Engineer: The target is a DUF1572 family protein from Thermaceae: MSELSVGELFLQASINELERYKTLCEGALAQVSEKDWFYVPAPESNSLAILVKHVAGNLRSRWSDFLSTDGEKPHRNRDTEFELTQADTVESLRQHWDESWEITLGTLRDLTAADLTRTITIRSQPVSVVDAAQRSLAHISYHAGQIVALAKQIRGSEFSNLSVPKGKSEEFLASMQQGYAKPK

The starting minibinder is: GYYLLDLEEVDDIFEEYDVEASPYYRGGRFFLRFAAFDEEDDLVEVFYLDLDTGISVLDSDDLEEYLRR

The two are predicted to dock like this:
Amino acid sequence: MSELSVGELFLQASINELERYKTLCEGALAQVSEKDWFYVPAPESNSLAILVKHVAGNLRSRWSDFLSTDGEKPHRNRDTEFELTQADTVESLRQHWDESWEITLGTLRDLTAADLTRTITIRSQPVSVVDAAQRSLAHISYHAGQIVALAKQIRGSEFSNLSVPKGKSEEFLASMQQGYAKPK
Amino acid sequence: GYYLLDLEEVDDIFEEYDVEASPYYRGGRFFLRFAAFDEEDDLVEVFYLDLDTGISVLDSDDLEEYLRR
């Protein structure tokens, strides 16, 4: 039986964790109406639509042409991700979300263990492939938490806990810890 | 009072630093703990996301005050 390298294990763990966050977000979004995507608890605060827009924009920027272009694409306007326009409908945001995740997971599935030690740039700053992946996972974990919490706020007591099983803290914690630890 | 981070403020931390997320259990509640490191690997920022409320709390002193509510 072939042994999996540490790099192959890192890639598999990263894909699995990203898929779990995607599933958590989508499970939360499925429990609210399309009108709820635009609910704002206070002026200029976060709506689900803004969170979806920002996550999708970030993922697309980081993971498109991942090994060959900067992680901050020149055509991305990050500041516009914190505002909604008339072009931002549930349909357009869901399409942007779906496309950005396809790019992200497809890129990770195409990476090899040998790619992990390569250096890329984000805003012209050198970043290893490992560190870029870890940074992206941390970023998504934060926004997934926001999406779930806001969906729970909107749905109230009818909100169904998502695919984290009984004993959920242990499984969720283990998922969060894999592949991210650095010496402190 | 404790300091609450908004979306853009948190995202600026992710844009500037290497950030590690870890689970964190405190006061009977689950958080994500985010530790931000500069290019010399020195810890420069810690913040917490309460997974039940979606509230983000800066540093551990504010977390203790937050938990009393």
């Amino acid at each position: 039986m072939s042994e999996l390298s540490v790099g192959e294990l890192f890639l598999q763990a990263s894909i699995n964790e990203l898929e779990r966050y995607k599933t958590l977000c989508e499970g939360a979004l499925a429990q609210v109406s399309e009108k709820d995507w635009f609910y704002v608890p206070a002026p200029e605060s976060n709506s689900l639509a803004i969170l979806v827009k920002h996550v999708a924009g970030n993922l697309r920027s980081r993971w498109s042409d991942f090994l060959s272009t900067d992680g901050e694409k020149p055509h991305r306007n990050r500041d516009t991700e914190f505002e909604l326009t008339q072009a931002d409908t549930v349909e357009s945001l869901r399409q942007h979300w779906d496309e950005s995740w396809e790019i992200t997971l497809g890129t990770l599935r195409d990476l090899t263990a040998a790619d992990l030690t390569r250096t890329i740039t984000i805003r012209s700053q050198p970043v290893s492939v490992v560190d870029a992946a870890q940074r992206s996972l941390a970023h998504i974990s934060y926004h997934a938490g926001q999406i779930v919490a806001l969906a729970k706020q909107i749905r109230g007591s009818e909100f169904s806990n998502l695919s984290v099983p009984k004993g959920k803290s242990e499984e969720f914690l283990a998922s969060m810890q894999q592949g991210y630890a650095k010496p402190k | 009072g404790y300091y609450l981070l908004d979306l853009e403020e948190v995202d600026d931390i992710f844009e500037e630093y290497d950030v590690e997320a870890s689970p964190y259990y405190r006061g009977g509640r689950f958080f994500l703990r985010f530790a931000a490191f500069d290019e010399e690997d020195d810890l420069v920022e810690v913040f917490y996301l309460d997974l039940d409320t979606g509230i983000s709390v800066l540093d551990s002193d504010d977390l203790e005050e937050y938990l009393r509510r």

Analyst: All structures and binding effects here are predicted by computation, not measured in a laboratory.

Engineer: The first trial changes the binder's Glu8 to Asn, Phe14 to Leu and Leu49 to Tyr. On the target, Glu8 touches Phe82 near Asp79, Phe14 meets Ala138, His139 and Tyr142, and Leu49 meets Tyr142 and Gly145. What happens?

Analyst: The variant ranks worse and is dropped. It has no reliable placement on the target, and no single replacement can be blamed.

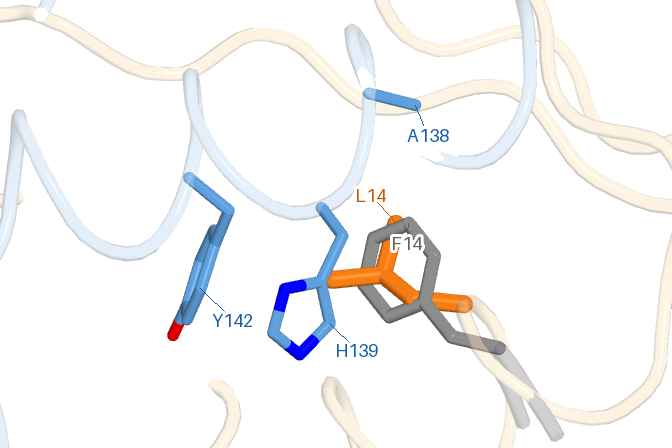
Phe14 to Leu beside target Ala138, His139 and Tyr142, with the old side chain gray, the new orange and target residues blue. Each close-up shows one of several predicted models, with close polar atoms joined by dashes; a bond that most other predictions lack is treated as absent in the text.

Engineer: What about Glu15 to Asp with Tyr48 to Phe? Helix residue Glu15 pairs with target Arg62, Arg78 and Arg123, near Glu72, while Tyr48 makes no lasting contact.

Analyst: This is a better predicted binder and becomes the parent sequence. Asp15 keeps those salt bridges and rests against Arg123; Phe48 makes no lasting contact either. The shorter acid may suit the arginine cluster, though its effect isn't isolated.

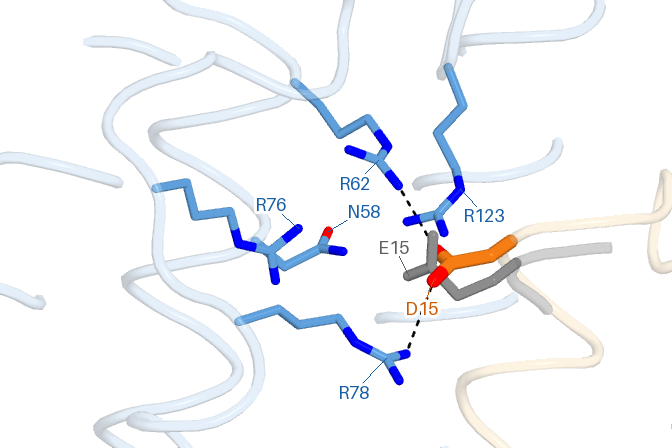
Glu15 to Asp among target Arg62, Arg78 and Arg123.

Engineer: And Leu7 to Asp? This helix leucine lies against target Asn46 and Phe82.

Analyst: It ranks far better and is kept. Asp7 still touches Phe82 and hydrogen-bonds to target Asn46, Tyr142 and Gln146. It probably satisfies polar groups that leucine cannot.

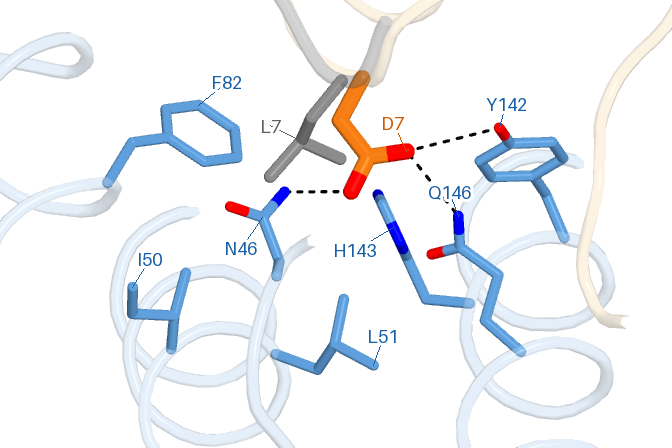
Leu7 to Asp near target Asn46, Phe82, Tyr142 and Gln146.

Engineer: Phe34, on a binder strand, contacts target Tyr142. How does Phe34 to Ser fare?

Analyst: It is predicted to be very damaging, so Phe34 stays. No dependable complex emerges. Losing the ring may strip cover from Tyr142 or weaken the binder's own core.

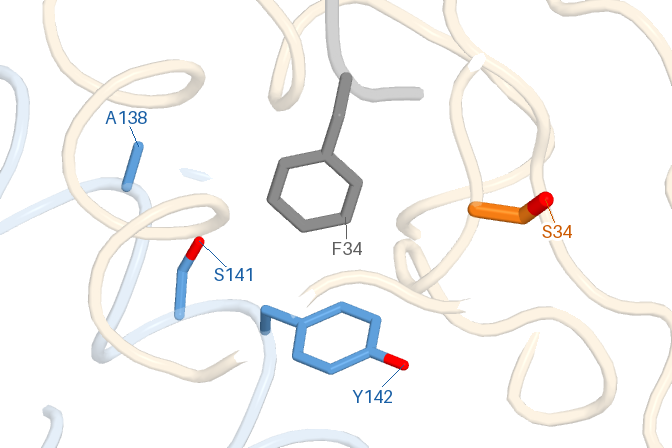
Phe34 to Ser, overlaid on the earlier pose, near target Ala138, Ser141 and Tyr142.

Engineer: What of Asp11 to Lys? This helix aspartate hydrogen-bonds to target His54, His139 and His143, and has a backbone hydrogen bond with Arg78.

Analyst: It is predicted to bind much worse and is discarded. Lys11 touches target Arg78 and Phe82 but loses the histidine bonds. That loss, plus a positive charge beside Arg78, likely explains it.

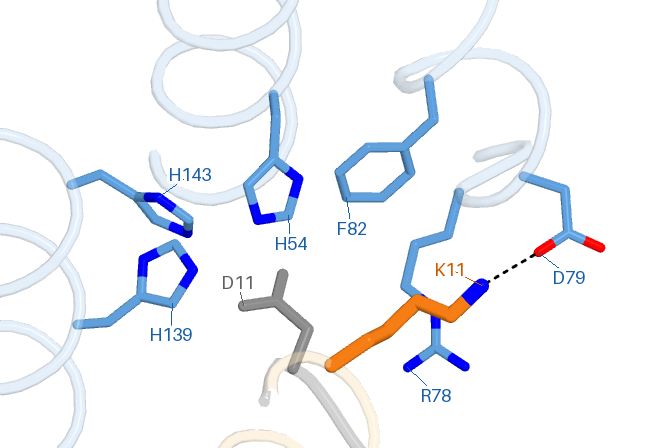
Asp11 to Lys among target His54, Arg78, His139 and His143.

Engineer: Suppose we combine Phe14 to Tyr and Ala21 to Val. Both touch target Ala138, and Phe14 also meets Arg135, His139 and Tyr142.

Analyst: The pair ranks far worse and is dropped, with no trustworthy binding arrangement. Either larger side chain might crowd the surface around Ala138.

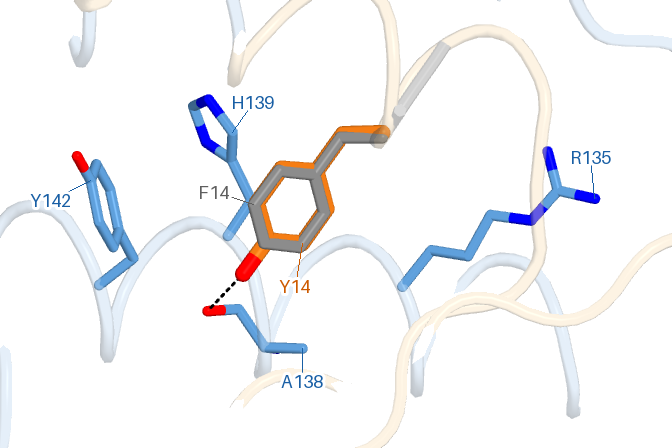
Phe14 to Tyr near target Arg135, Ala138, His139 and Tyr142.

Engineer: How about Asp7 to Phe, where the aspartate bonds to target Asn46, Tyr142 and Gln146?

Analyst: That is predicted to diminish binding, so Asp7 remains. The ring touches target Asn46, Leu51, Phe82 and Gln146, but this packing apparently cannot make up for the hydrogen bonds.

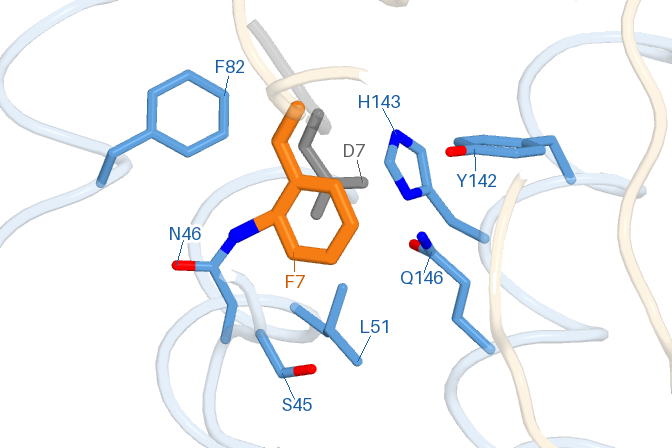
Asp7 to Phe near target Asn46, Leu51, Phe82 and Gln146.

Engineer: And Asp7 to Trp, in place of those same bonds?

Analyst: It is a poorer predicted binder and is set aside. Trp7 reaches as far as target His54 and His143. As with phenylalanine, the binder's backbone bonds with Arg78 and Arg135 disappear, suggesting that bulk here unseats the helix.

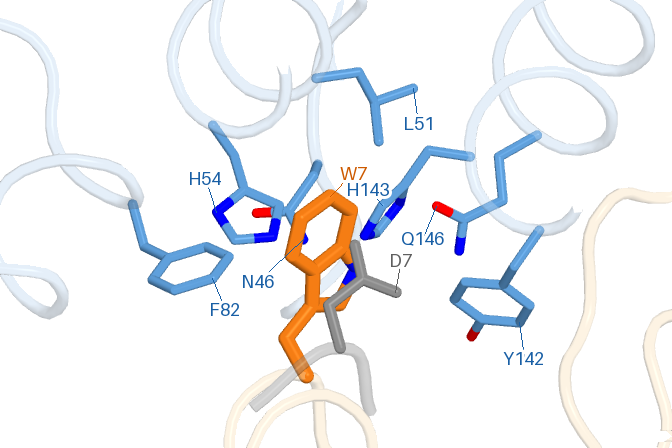
Asp7 to Trp near target Asn46, Leu51, His54, Phe82 and His143.

Engineer: Strand residue Val19 rests on target Ala138. What does Val19 to Ile do?

Analyst: It ranks far worse, and valine stays. Ile19 still touches Ala138, but binder Asp11 and Phe14 lose their backbone bonds with the target. The extra methylene may nudge the helix, though the contacts hardly explain so large a drop.

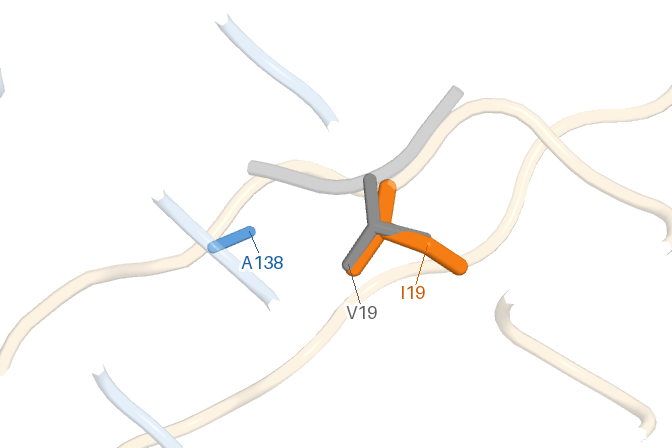
Val19 to Ile beside target Ala138.

Engineer: Consider Ser22 to Thr with Phe34 to Tyr. Ser22 has no stable target contact, and Phe34 leans on target Tyr142.

Analyst: They are predicted to be tolerated, ranking about level, and the parent sequence stands. Thr22 makes no stable contact. Tyr34 keeps the aromatic packing and hydrogen-bonds to target Ser141 and the Tyr142 backbone, perhaps offset by binder Asp7 losing its Tyr142 bond.

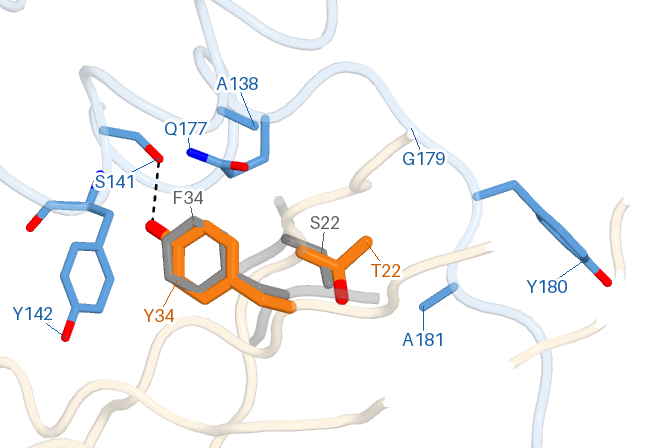
Phe34 to Tyr and Ser22 to Thr, with target Ala138, Ser141 and Tyr142.

Engineer: What about Asp7 to Gln, where aspartate links target Asn46, Tyr142 and Gln146?

Analyst: It is predicted to bind worse and isn't kept. Gln7 touches Phe82 and bonds only to Gln146. Polarity alone seems insufficient; glutamine may be too long to engage Asn46.

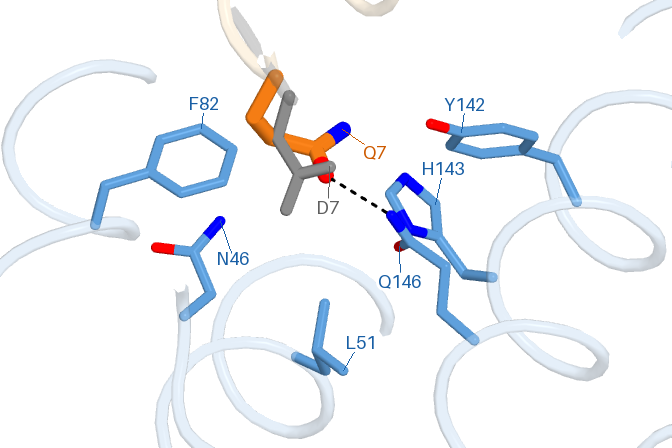
Asp7 to Gln near target Asn46, Phe82, Tyr142 and Gln146.

Engineer: How do Ala21 to Ser and Phe30 to Leu fare? These strand residues touch target Ala138 and Leu173, respectively.

Analyst: The ranking is essentially unchanged, and neither is adopted. Ser21 grazes target Ala138 and Ser141, while Leu30 meets Met176 and Gly179. Contacts with this end of the target appear interchangeable.

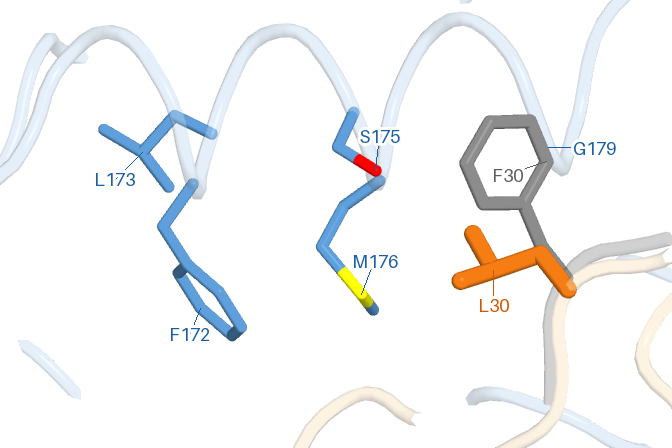
Phe30 to Leu near target Leu173, Met176 and Gly179.

Engineer: And Asp18 to Asn? This strand aspartate forms a salt bridge with target Arg135 but also lies against Asp131.

Analyst: The replacement is predicted to boost binding and joins the parent sequence. Asn18 hydrogen-bonds to both residues. Going neutral probably removes repulsion from Asp131 while retaining a hold on Arg135.

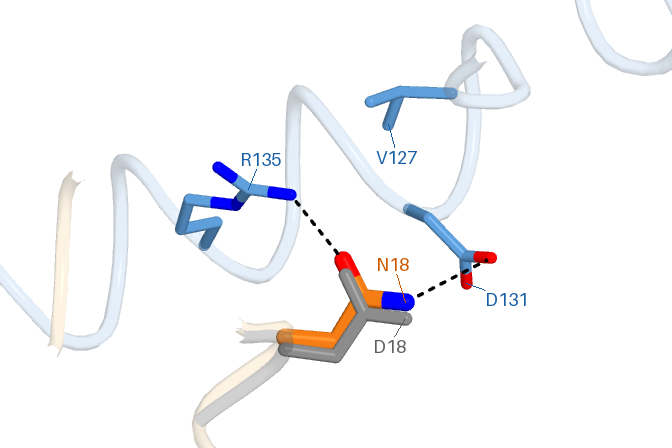
Asp18 to Asn near target Val127, Asp131 and Arg135.

Engineer: Take Glu16 to Arg, Leu51 to Lys and Ser56 to Asp in the binder. Glu16 brushes target Arg135, Leu51 touches Met176, and Ser56 hydrogen-bonds to Tyr142.

Analyst: This set ranks far worse and is dropped. No credible complex forms, so the contacts can't show which new charge is at fault.

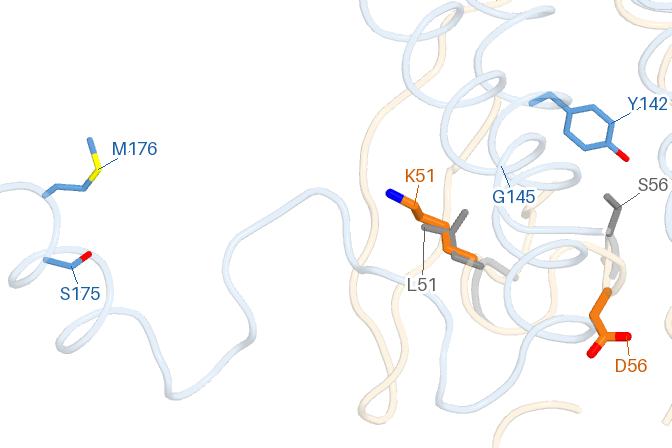
Leu51 to Lys and Ser56 to Asp near target Tyr142, Gly145 and Met176.

Engineer: What follows from Asp11 to Glu, Phe30 to Pro and Thr53 to Ser? Asp11 bonds to target His54, His139 and His143, Phe30 now touches Gly179, and Thr53 skims Ala149.

Analyst: Together they are predicted to be advantageous, and all carry forward. Glu11 keeps the histidine bonds and adds packing against target Phe82 and His139. Pro30 has no persistent contact, and Ser53 still skims Ala149. The longer acid may fill its site better, but the credit can't be divided.

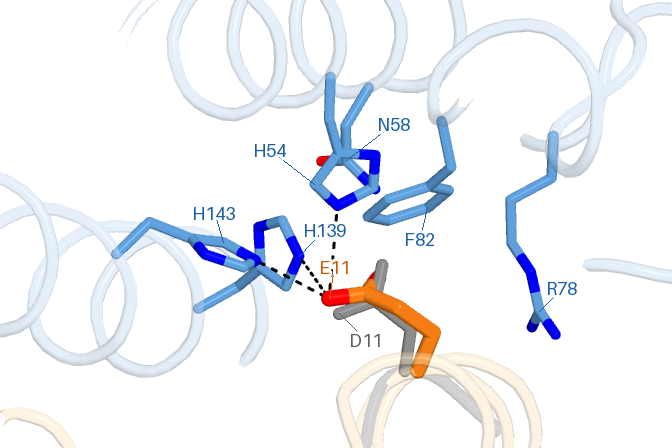
Asp11 to Glu among target His54, Phe82, His139 and His143.

Engineer: How about Asp7 to Ser with Glu20 to Arg? Asp7 bonds to target Asn46, Tyr142 and Gln146, while strand residue Glu20 only grazes Ala138.

Analyst: This ranks better and becomes the parent sequence. Ser7 keeps just the Asn46 bond. Arg20 forms a salt bridge with target Asp131 and lies along Gln134, though binder Asn18 loses its Asp131 bond. The new charge pair plausibly helps, but neither replacement appears alone.

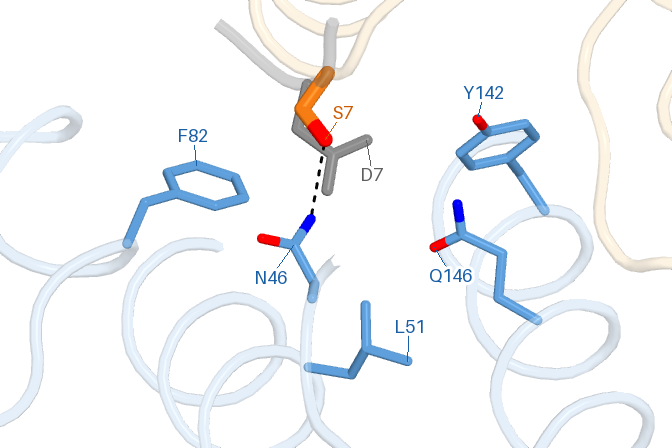
Asp7 to Ser near target Asn46, Tyr142 and Gln146.

Engineer: Strand residue Leu49 covers target Tyr142, Gly145 and Gln146. What does Leu49 to Asp bring?

Analyst: It gives a much poorer predicted binder, so leucine stays. Asp49 touches only Tyr142, and binder Ser7 loses its Asn46 bond. A short, charged side chain probably covers this patch badly.

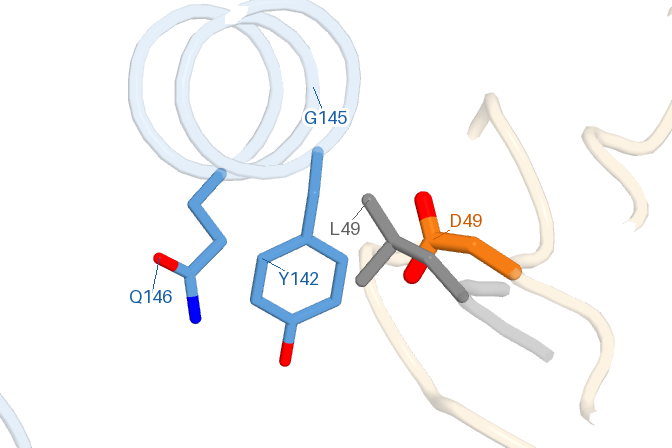
Leu49 to Asp beside target Tyr142, Gly145 and Gln146.

Engineer: And Asp15 to Glu, Arg20 to Glu and Leu49 to Ala? Asp15 pairs with target Arg62, Arg78 and Arg123, Arg20 pairs with Asp131, and Leu49 spans Tyr142, Gly145 and Gln146.

Analyst: The combination ranks far worse and is discarded. The binder shifts on the target, Glu15 swaps its Arg78 salt bridge for one with Arg76, Glu20 loses Asp131, and Ala49 reaches only Tyr142. Any of these could contribute.

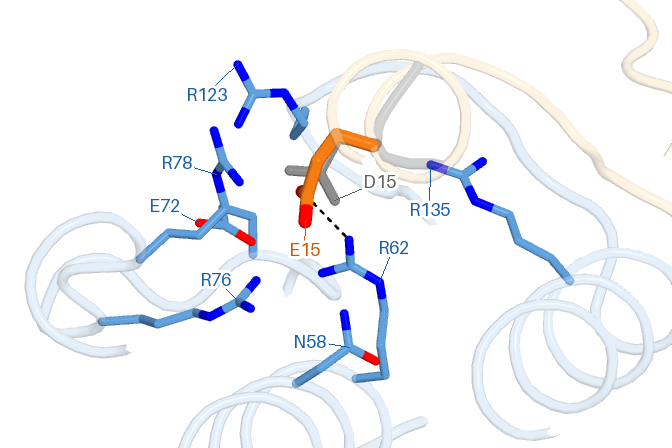
Asp15 to Glu among target Arg62, Arg76, Arg78 and Arg123.

Engineer: Which design is best overall?

Analyst: The one that gained Ser7 and Arg20. It ranks far better than the start, with a confidently predicted interface: GYYLLDSEEVEDIFDEYNVRASPYYRGGRPFLRFAAFDEEDDLVEVFFLDLDSGISVLDSDDLEEYLRR

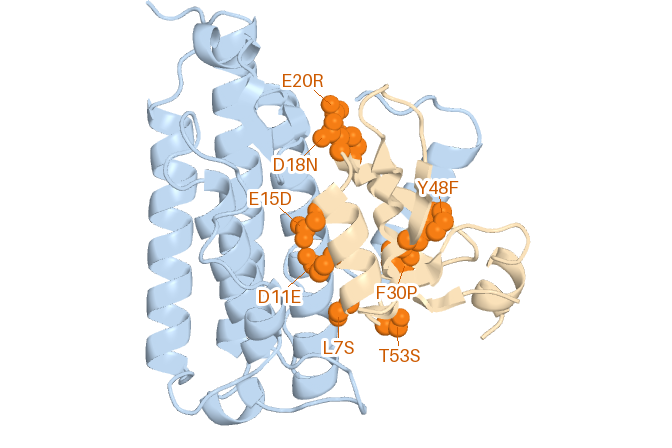
The final complex, with the target pale blue, the binder pale orange and side chains that differ from the start as orange spheres.

Engineer: What does this target want from a binder?

Analyst: On the binder's helix, the predictions favor acids: Glu11 for target His54, His139 and His143, Asp12 for Arg78, and Asp15 for the arginine cluster. Position 7 suits a short polar residue, Asp or Ser, that bonds to target Asn46. Near target Asp131 and Arg135, they favor neutral Asn18 and, less certainly, positive Arg20.

Around target Ala138 and Tyr142, they favor close hydrophobic packing from binder Phe14, Val19, Leu49 and an aromatic ring at 34. They disfavor large or long side chains at 7, lysine at 11, added bulk at 19, serine at 34 and aspartate at 49.